The target is a putative PIN family toxin component of a toxin-antitoxin system from Betaproteobacteria.

Target sequence: MPAVQVRHGGRRGAPAPAAGMSQPPVVVLDTNVVLDVFLFADPASQPVRDGLAEGRLDWIATPHMRNELERVLDYAQLVPRLAFYGLTPAAILQKFDRHARIVEPAPKIGFSCKDPDDQVFIDLAAAHRAQLLSKDRAVLCMRKRLAGLGVTVGTVLDTAAVDPAVLLPAR

Starting minibinder sequence: GPFDKINLTKEERELFERYYKLLEEKLKGKSPSIRKAIMYMLVKSAENPEERKEQLEYLRKKFSQ

Computed backbone of the complex, before any changes:
């Protein structure tokens, strides 16, 4: 007697965006870009600083990315730049914790980065169709392949890649 | 070299390049992310004149006996 398999409509649905509202664009920042934003105050990172401060960017990261930043900062005393600016590793991590939204790691995509430490950033950006900021040549050389997955790759924030409705909010 | 585009005196360049090599050896075996970030910090510390002055004080102490 054959058993009939009943297929239930299992729902893992992403929440639908609210009608008439825009979500902030999602960005992923590699570790050196995080340092450009919070430690070096790199002028090219000013749009990222402004967007984070004003709630106009949705910066996502995984616990592993936070751990990587923490490990980098453990070695920062080899170059006493933090002390020069009156900063501590804790202060930089507090800025990370204030501005980043921690999410689950993403599955590996079908393209491998030549720098394996950057793969996690690429995978996360692909899963969220995010803008990925990196200065690593190994990431930048993948720009066209990543665009096919909905990922905008660059060294600076590309405001043309954001939904124009985010730039015109009811205010 | 990593400091070629930075306006340094001969002595300053020698100190920064000596430390650059020392850090490369000290960070051998660490992940590429750690190495890239720390080496990036060193180069950036040479670019800003006020930070460069403090970094050179550190390096002169480190290399003097």
């Amino acid at each position: 007697m054959p058993a009939v398999q009943v297929r239930h409509g299992g729902r893992r649905g992403a929440p639908a965006p609210a009608a008439g509202m825009s979500q902030p664009p999602v960005v992923v920042l590699d570790t050196n870009v995080v340092l450009d934003v919070f430690l070096f105050a790199d002028p090219a990172s000013q749009p990222v600083r402004d967007g984070l401060a004003e709630g106009r960017l949705d910066w996502i990261a995984t616990p592993h990315m936070r751990n990587e930043l923490e490990r980098v900062l453990d070695y920062a005393q080899l170059v006493p730049r933090l002390a020069f600016y009156g900063l501590t590793p804790a202060a930089i991590l507090q800025k990370f914790d204030r501005h980043a939204r921690i999410v689950e790691p993403a599955p590996k995509i079908g393209f491998s980065c030549k720098d394996p430490d950057d793969q996690v950033f690429i995978d996360l950006a692909a899963a969220h169709r995010a803008q990925l900021l990196s200065k690593d040549r190994a990431v930048l050389c993948m720009r066209k392949r990543l665009a096919g997955l909905g990922v905008t790759v660059g060294t600076v924030l590309d405001t043309a890649a954001v939904d124009p409705a985010v730039l015109l909010p009811a205010r | 070299g990593p400091f070629d585009k930075i306006n340094l005196t001969k002595e300053e360049r020698e100190l920064f390049e000596r430390y650059y090599k020392l850090l490369e050896e000290k960070l051998k075996g660490k992940s590429p992310s750690i190495r890239k970030a720390i080496m990036y910090m060193l180069v950036k510390s040479a670019e800003n004149p006020e930070e460069r002055k403090e970094q050179l004080e550190y390096l002169r102490k480190k290399f003097s006996q």

All structures and effects described here are computed predictions, not measurements.

The first design introduces I34Y into the starting binder, which serves as the template until a design improves on it. I34, in binder helix 2, rests against target Y75. With I34Y, the binder likely ranks below the template. The tyrosine reaches target R71, V72 and Y75, but the binder shifts and its helix 1 loses contact with target L78. The ring is probably too bulky for the original fit.

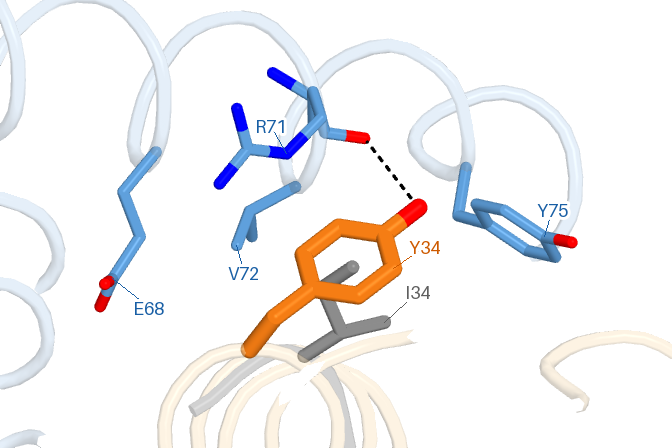
I34Y near target E68, R71, V72 and Y75, with the old side chain in gray, the new one in orange and target residues in blue. The close-ups each come from a single predicted structure, whose polar contacts are dashed; the text counts only contacts that most of the models share.

M41Y replaces a helix 2 methionine nestled among target L35, F40, A76 and V79. For this variant, we'd expect binding on par with the template's. The tyrosine keeps much of that patch and adds target L39 and R81, while binder positions 40, 41 and 44 lose target F40. Gains and losses may cancel, and M41 stays.

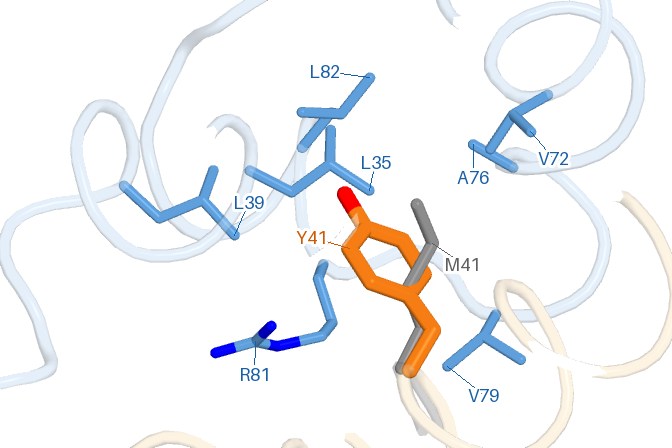
M41Y with target L35, L39, A76, V79 and R81.

E51L alters a helix 3 glutamate that forms a salt bridge with target R81, hydrogen-bonds to target Y85 and lies against target F84. Applied to this binder, E51L is predicted to benefit binding. The leucine meets target F40 and Y85, and binder K44 gains a salt bridge to target D36. This aromatic surface may suit an uncharged side chain better than a carboxylate, which is costly to shield from water. E51L enters the template.

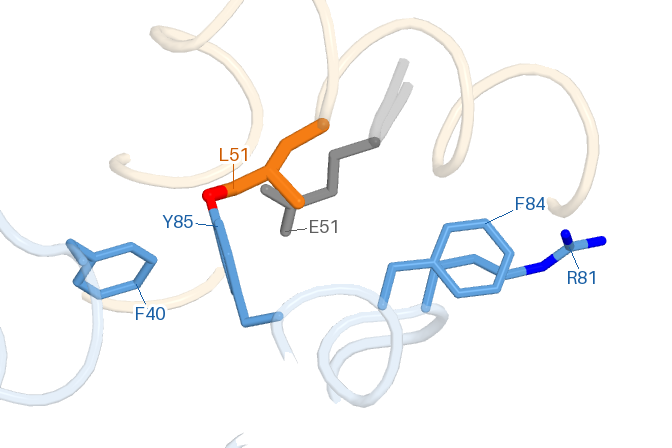
E51L with target F40, R81, F84 and Y85.

P32K/S33L/L42E/E54D spans helices 2 and 3. Binder P32 grazes target D117, S33 sits against target E68 and D117, L42 touches target V79, and E54 pairs with target R81 beside F84. The modelled interaction loses considerable strength against the template. Binder L33 reaches target F121 and E42 takes over the salt bridge, but D54 makes no steady contact, and the shifted binder loses the hydrogen bond from its Y19 to the target L78 backbone. Reversing the polarity at positions 33 and 42 may contribute, though no mutation is isolated.

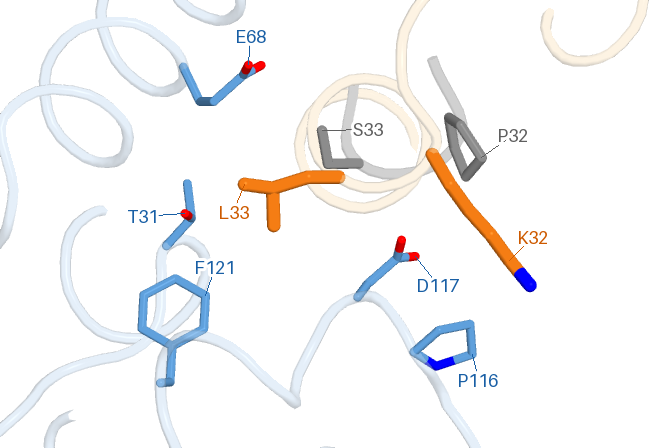
S33L and P32K with target E68, P116, D117 and F121.

In L23R/M41S/K44E/L51A, the residues replaced are L23, which touches target L78; M41, in the hydrophobic patch around target L35; K44, paired with target D36 and D42; and L51, against target F40 and Y85. The prediction for this combination is strongly unfavorable. The binder cannot be placed reliably, so its new contacts are unknown. Removing hydrophobic bulk and setting a glutamate beside aspartates are both plausible causes.

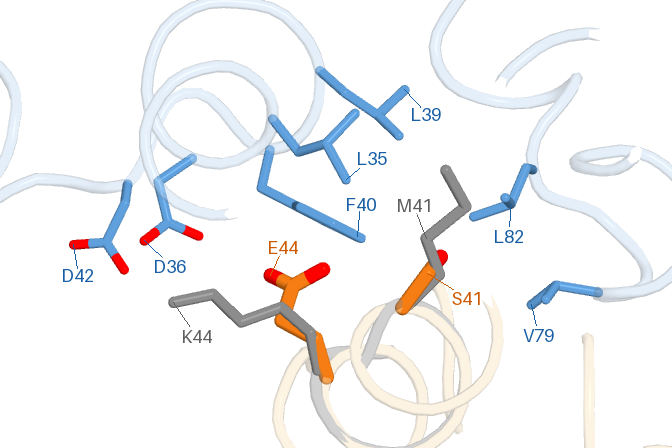
M41S and K44E, laid onto the earlier design's pose, with target L35, D36, F40 and D42.

K26R/L27D/I38V/Q55V involves all three helices. Binder K26 and L27 brush target L78, with L27 also near target Y75; I38 lies on target V72 and Y75; and Q55 hydrogen-bonds to the target P80 backbone. With these mutations, the binder likely ranks far below the template. Binder R26, D27 and V38 all meet target Y75, but V38 misses target V72, V55 cannot make the hydrogen bond, and L23 leaves target L78. These losses may together outweigh the new contacts.

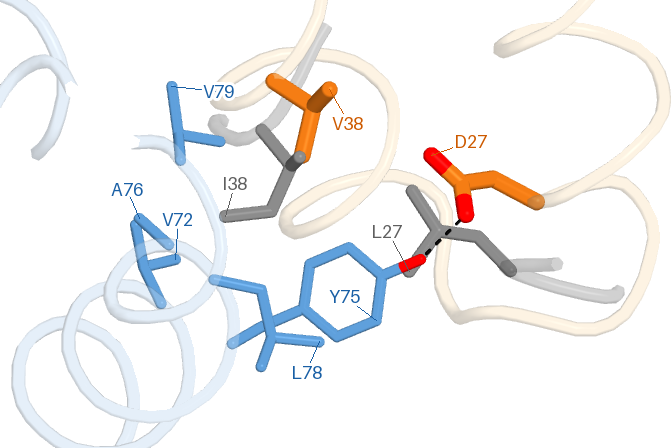
I38V and L27D with target V72, Y75 and L78.

K30Y changes a binder loop lysine that leans on target Y75. We'd expect this variant to bind more weakly than the template. The tyrosine still touches target Y75, but the binder's E54 salt bridge and Q55 hydrogen bond disappear. The local contacts do not explain these distant losses.

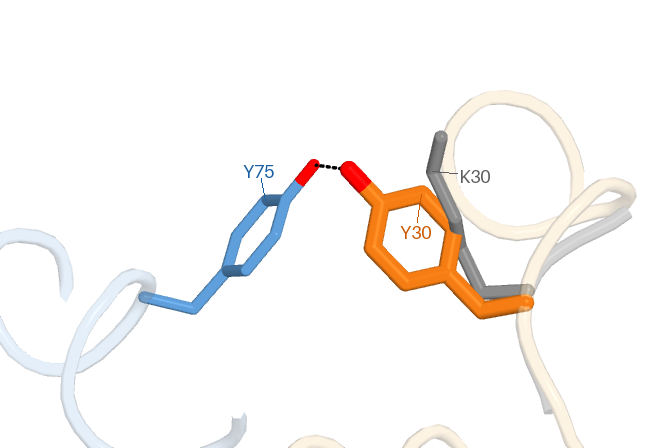
K30Y with target Y75.

K62E reverses the charge of a helix 3 residue that has no lasting contact with the target. The mutation is predicted to be beneficial for binding. E62 likewise stays clear of the target, while binder S33 gains a hydrogen bond to target E68. No direct contact accounts for the gain, which could reflect longer-range electrostatics or an effect within the binder. K62E joins E51L in the template.

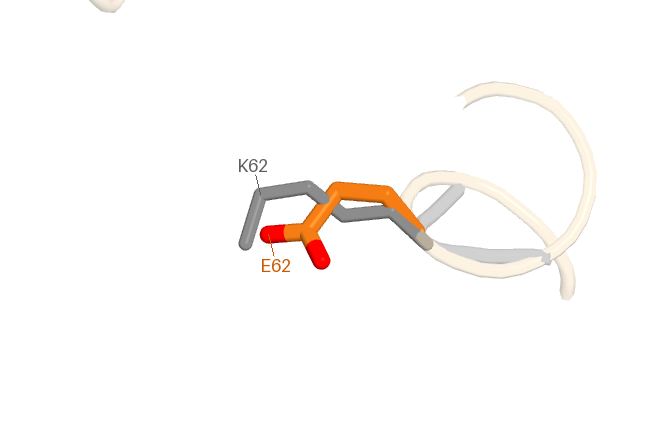
K62E, with no target residue close enough to be drawn.

Y19L/I38R/L42M/K44L replaces Y19, which hydrogen-bonds to the target L78 backbone and touches target P80, along with I38 on target V72 and Y75, L42 on target V79, and K44 on target F40 and D42. The computed interaction loses much of the template's strength. No dependable binding arrangement emerges. Possible causes include the removal of hydrogen-bonding and salt-bridging groups and the introduction of arginine at a hydrophobic site.

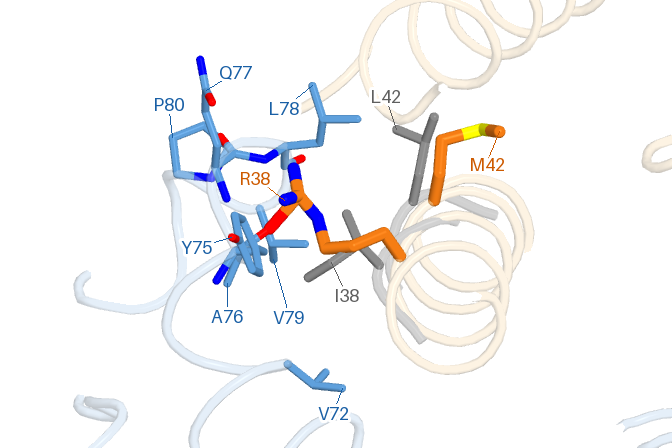
I38R and L42M with target V72, Y75, V79 and P80.

L51F enlarges a leucine that, in the current template, contacts target R81, F84 and Y85. The prediction is essentially no effect on binding. Phenylalanine keeps these neighbors and adds target L82, while binder S33 loses its hydrogen bond to target E68. Extra bulk appears to be tolerated here without being useful, and L51 stays.

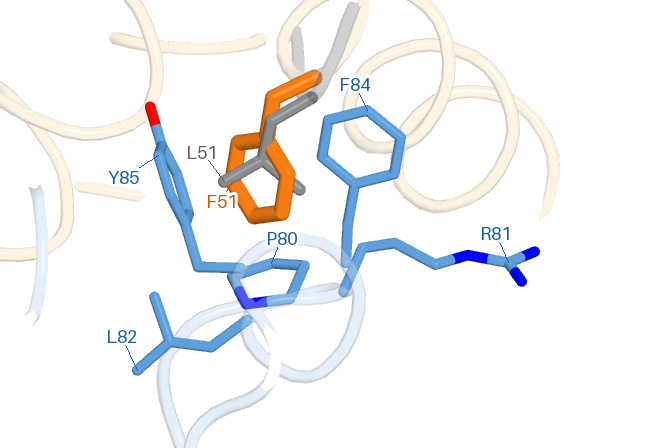
L51F with target R81, L82, F84 and Y85.

L59A shortens a helix 3 leucine that only skims target P80. With L59A, the binder likely ranks far below the template. The alanine has no steady target contact, and packing is lost between binder Y19 and target P80 and between binder E54 and target R81. So large an effect from so marginal a contact suggests that L59 supports the binder's own fold.

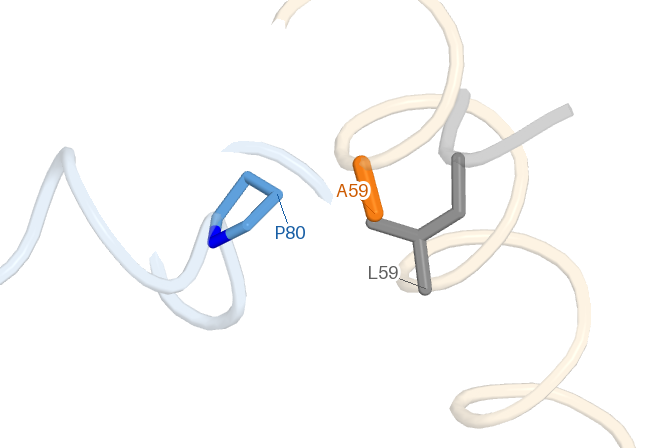
L59A with target P80.

L23D puts an aspartate in helix 1, where leucine lies against target L78. For this variant, we'd expect much weaker binding than the template's. D23 only grazes target Y75, and binder Y19 loses its hold on target L78 and P80. A short, charged side chain is probably a poor partner for the target leucine and may unseat the helix.

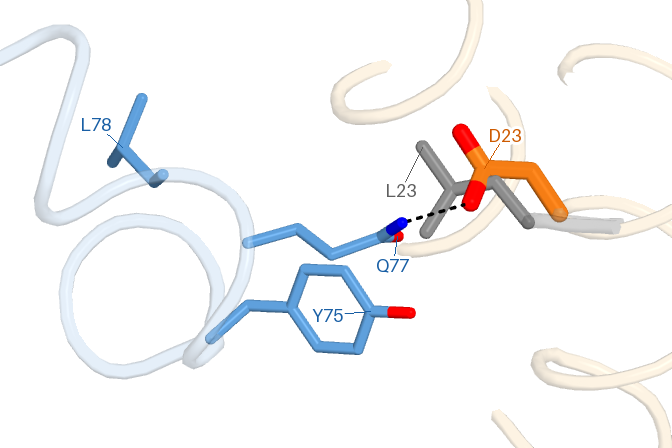
L23D with target Y75, Q77 and L78.

Y40W exchanges a helix 2 tyrosine that touches target N32 and hydrogen-bonds to target D36 and K135. In this binder, Y40W is predicted to be detrimental to binding. Tryptophan keeps the same neighbors and the bond to target D36, but not the bond to K135. A likely reason is that the tyrosine hydroxyl can both donate and accept hydrogen bonds, whereas the indole NH only donates.

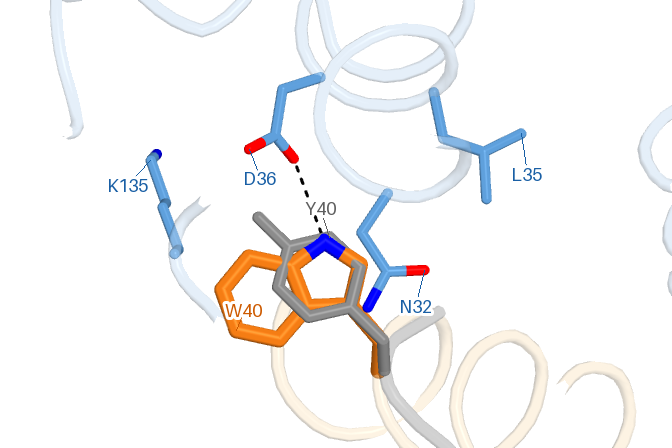
Y40W with target N32, L35, D36 and K135.

I34F replaces the helix 2 isoleucine, now resting on target R71 and Y75. The modelled interaction loses a great deal of strength against the template. F34 adds target V72 and a backbone hydrogen bond to target E68, yet binder K30 leaves target Y75 and binder Y19 leaves target P80. As with tyrosine, an aromatic ring here seems to disturb the surrounding fit.

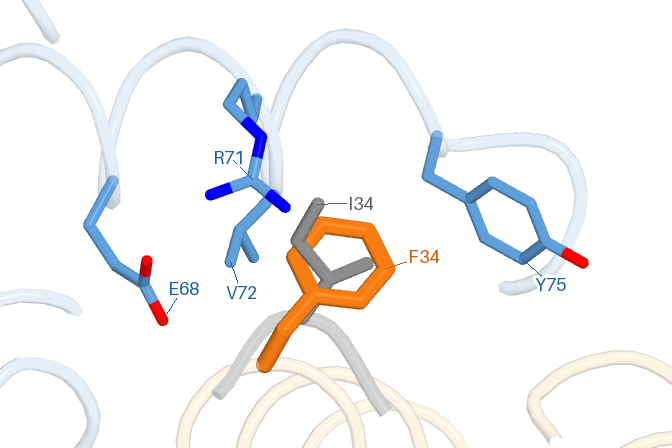
I34F with target E68, R71, V72 and Y75.

Y19P/L23I/I34F/K44F alters Y19 and L23, which together cover target L78 and P80, as well as I34 on target R71 and Y75 and K44, the partner of target D42. The computed effect is strongly unfavorable. The binder's position is too uncertain to assign contacts. I34F alone already fares poorly, and a proline within helix 1 and the removal of the lysine's charge may add to the cost.

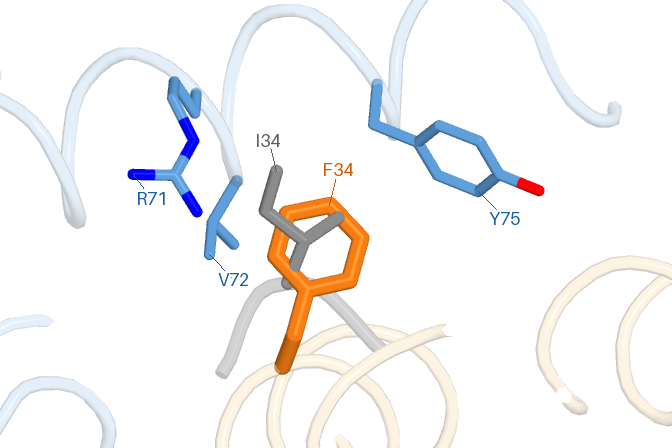
I34F with target R71, V72 and Y75.

P32Y/S33D/A37V/L42R lies entirely in helix 2. Binder P32 brushes target D117, S33 hydrogen-bonds to target E68 and D117, A37 faces target V72, and L42 meets target V79. With these mutations, the binder likely ranks far below the template. No reliable complex is obtained. Binder D33 may be repelled by the nearby carboxylates and V37 may crowd a close fit, but their effects cannot be separated from the others.

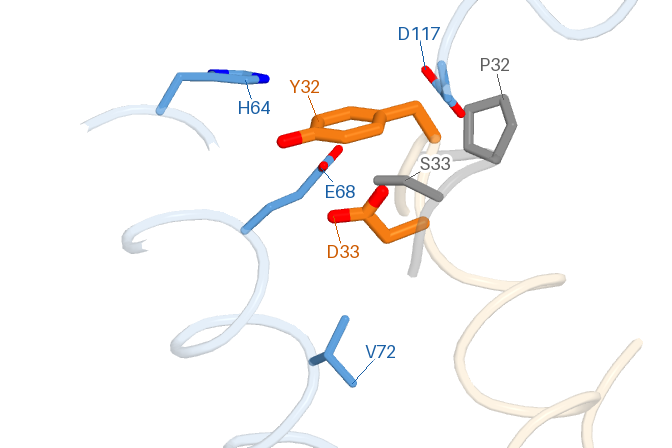
S33D and P32Y, laid onto the earlier design's pose, with target H64, E68, V72 and D117.

Y40K substitutes lysine for the tyrosine that links target D36 and K135. We'd expect binding far weaker than the template's. K40 forms a salt bridge with target D36 and touches target F40, but sits near the positive target K135, and binder K36 loses its salt bridge to target D118. This mixed-charge site seems better served by a neutral hydroxyl that can engage both sides.

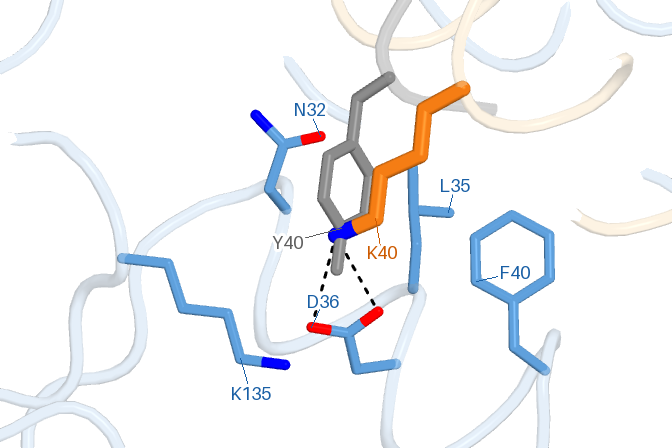
Y40K with target N32, D36, F40 and K135.

P2K/L42Y/L51S/Y58F changes P2, which has no steady target contact; L42, on target V79; L51, on target R81, F84 and Y85; and Y58, on target P80 and R81. Applied together, these mutations are predicted to benefit binding. Binder Y42 spans target V79 and P80, S51 retains target F84 and Y85, F58 retains target P80, and K2 remains free. Binder S45 also gains packing and a backbone hydrogen bond with target Y85. A broader residue at 42 and a smaller one at 51 may let the surfaces settle closer, though no single mutation can be credited. All four are kept.

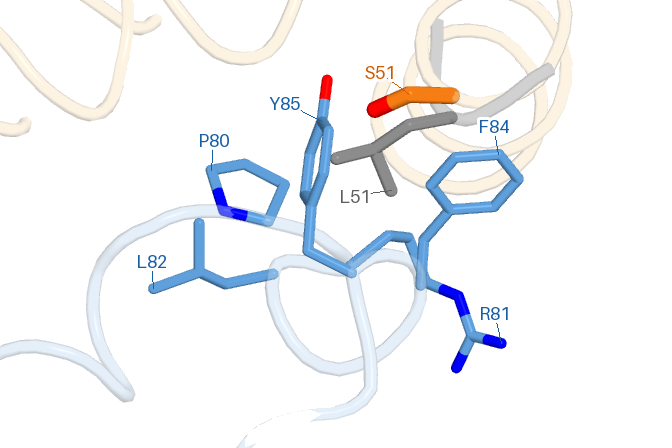
L51S with target P80, R81, L82, F84 and Y85.

The best design overall carries P2K/L42Y/E51S/Y58F/K62E relative to the starting binder and is predicted to bind far better than it.

Final sequence: GKFDKINLTKEERELFERYYKLLEEKLKGKSPSIRKAIMYMYVKSAENPESRKEQLEFLRKEFSQ

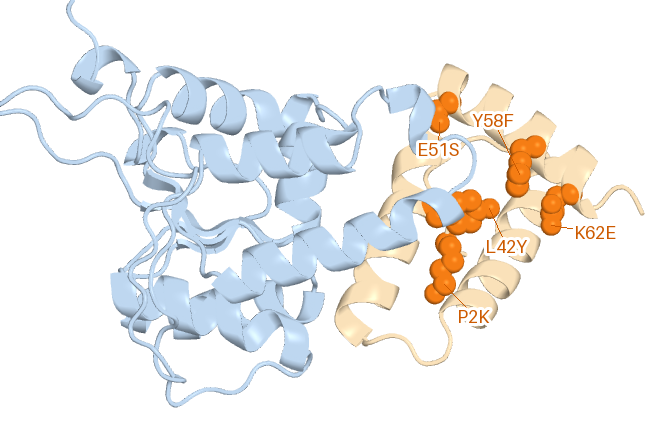
The whole final complex, with the target in pale blue, the binder in pale orange and side chains that differ from the start as orange spheres.

The predictions favor a binder whose helix 2 matches both the acidic and the hydrophobic parts of this target. On the polar side, the favored design has serine at 33 for target E68 and D117, lysine at 36 (never varied) for target D115, D118 and D136, and lysine at 44 for target D42. At 40, tyrosine is preferred to tryptophan or lysine between target D36 and K135. On the nonpolar side, binder I34, A37 and I38 cover target V72 and Y75, and M41 fills the patch at target L35, F40 and A76, where tyrosine is also tolerated.

The flanking helices extend this interface. Binder Y19 and L23 hold target L78, while Q55 and F58 join Y42 around target P80, and E54 pairs with target R81. Position 51, facing target F84 and Y85, appears to favor an uncharged residue without needing a large one. At the margin, leucine is preferred to alanine at 59, and glutamate to lysine at 62. The predictions disfavor aromatic rings at 34, tyrosine at 30, aspartate at 23, and combinations that put charges at hydrophobic contacts while removing established polar bonds.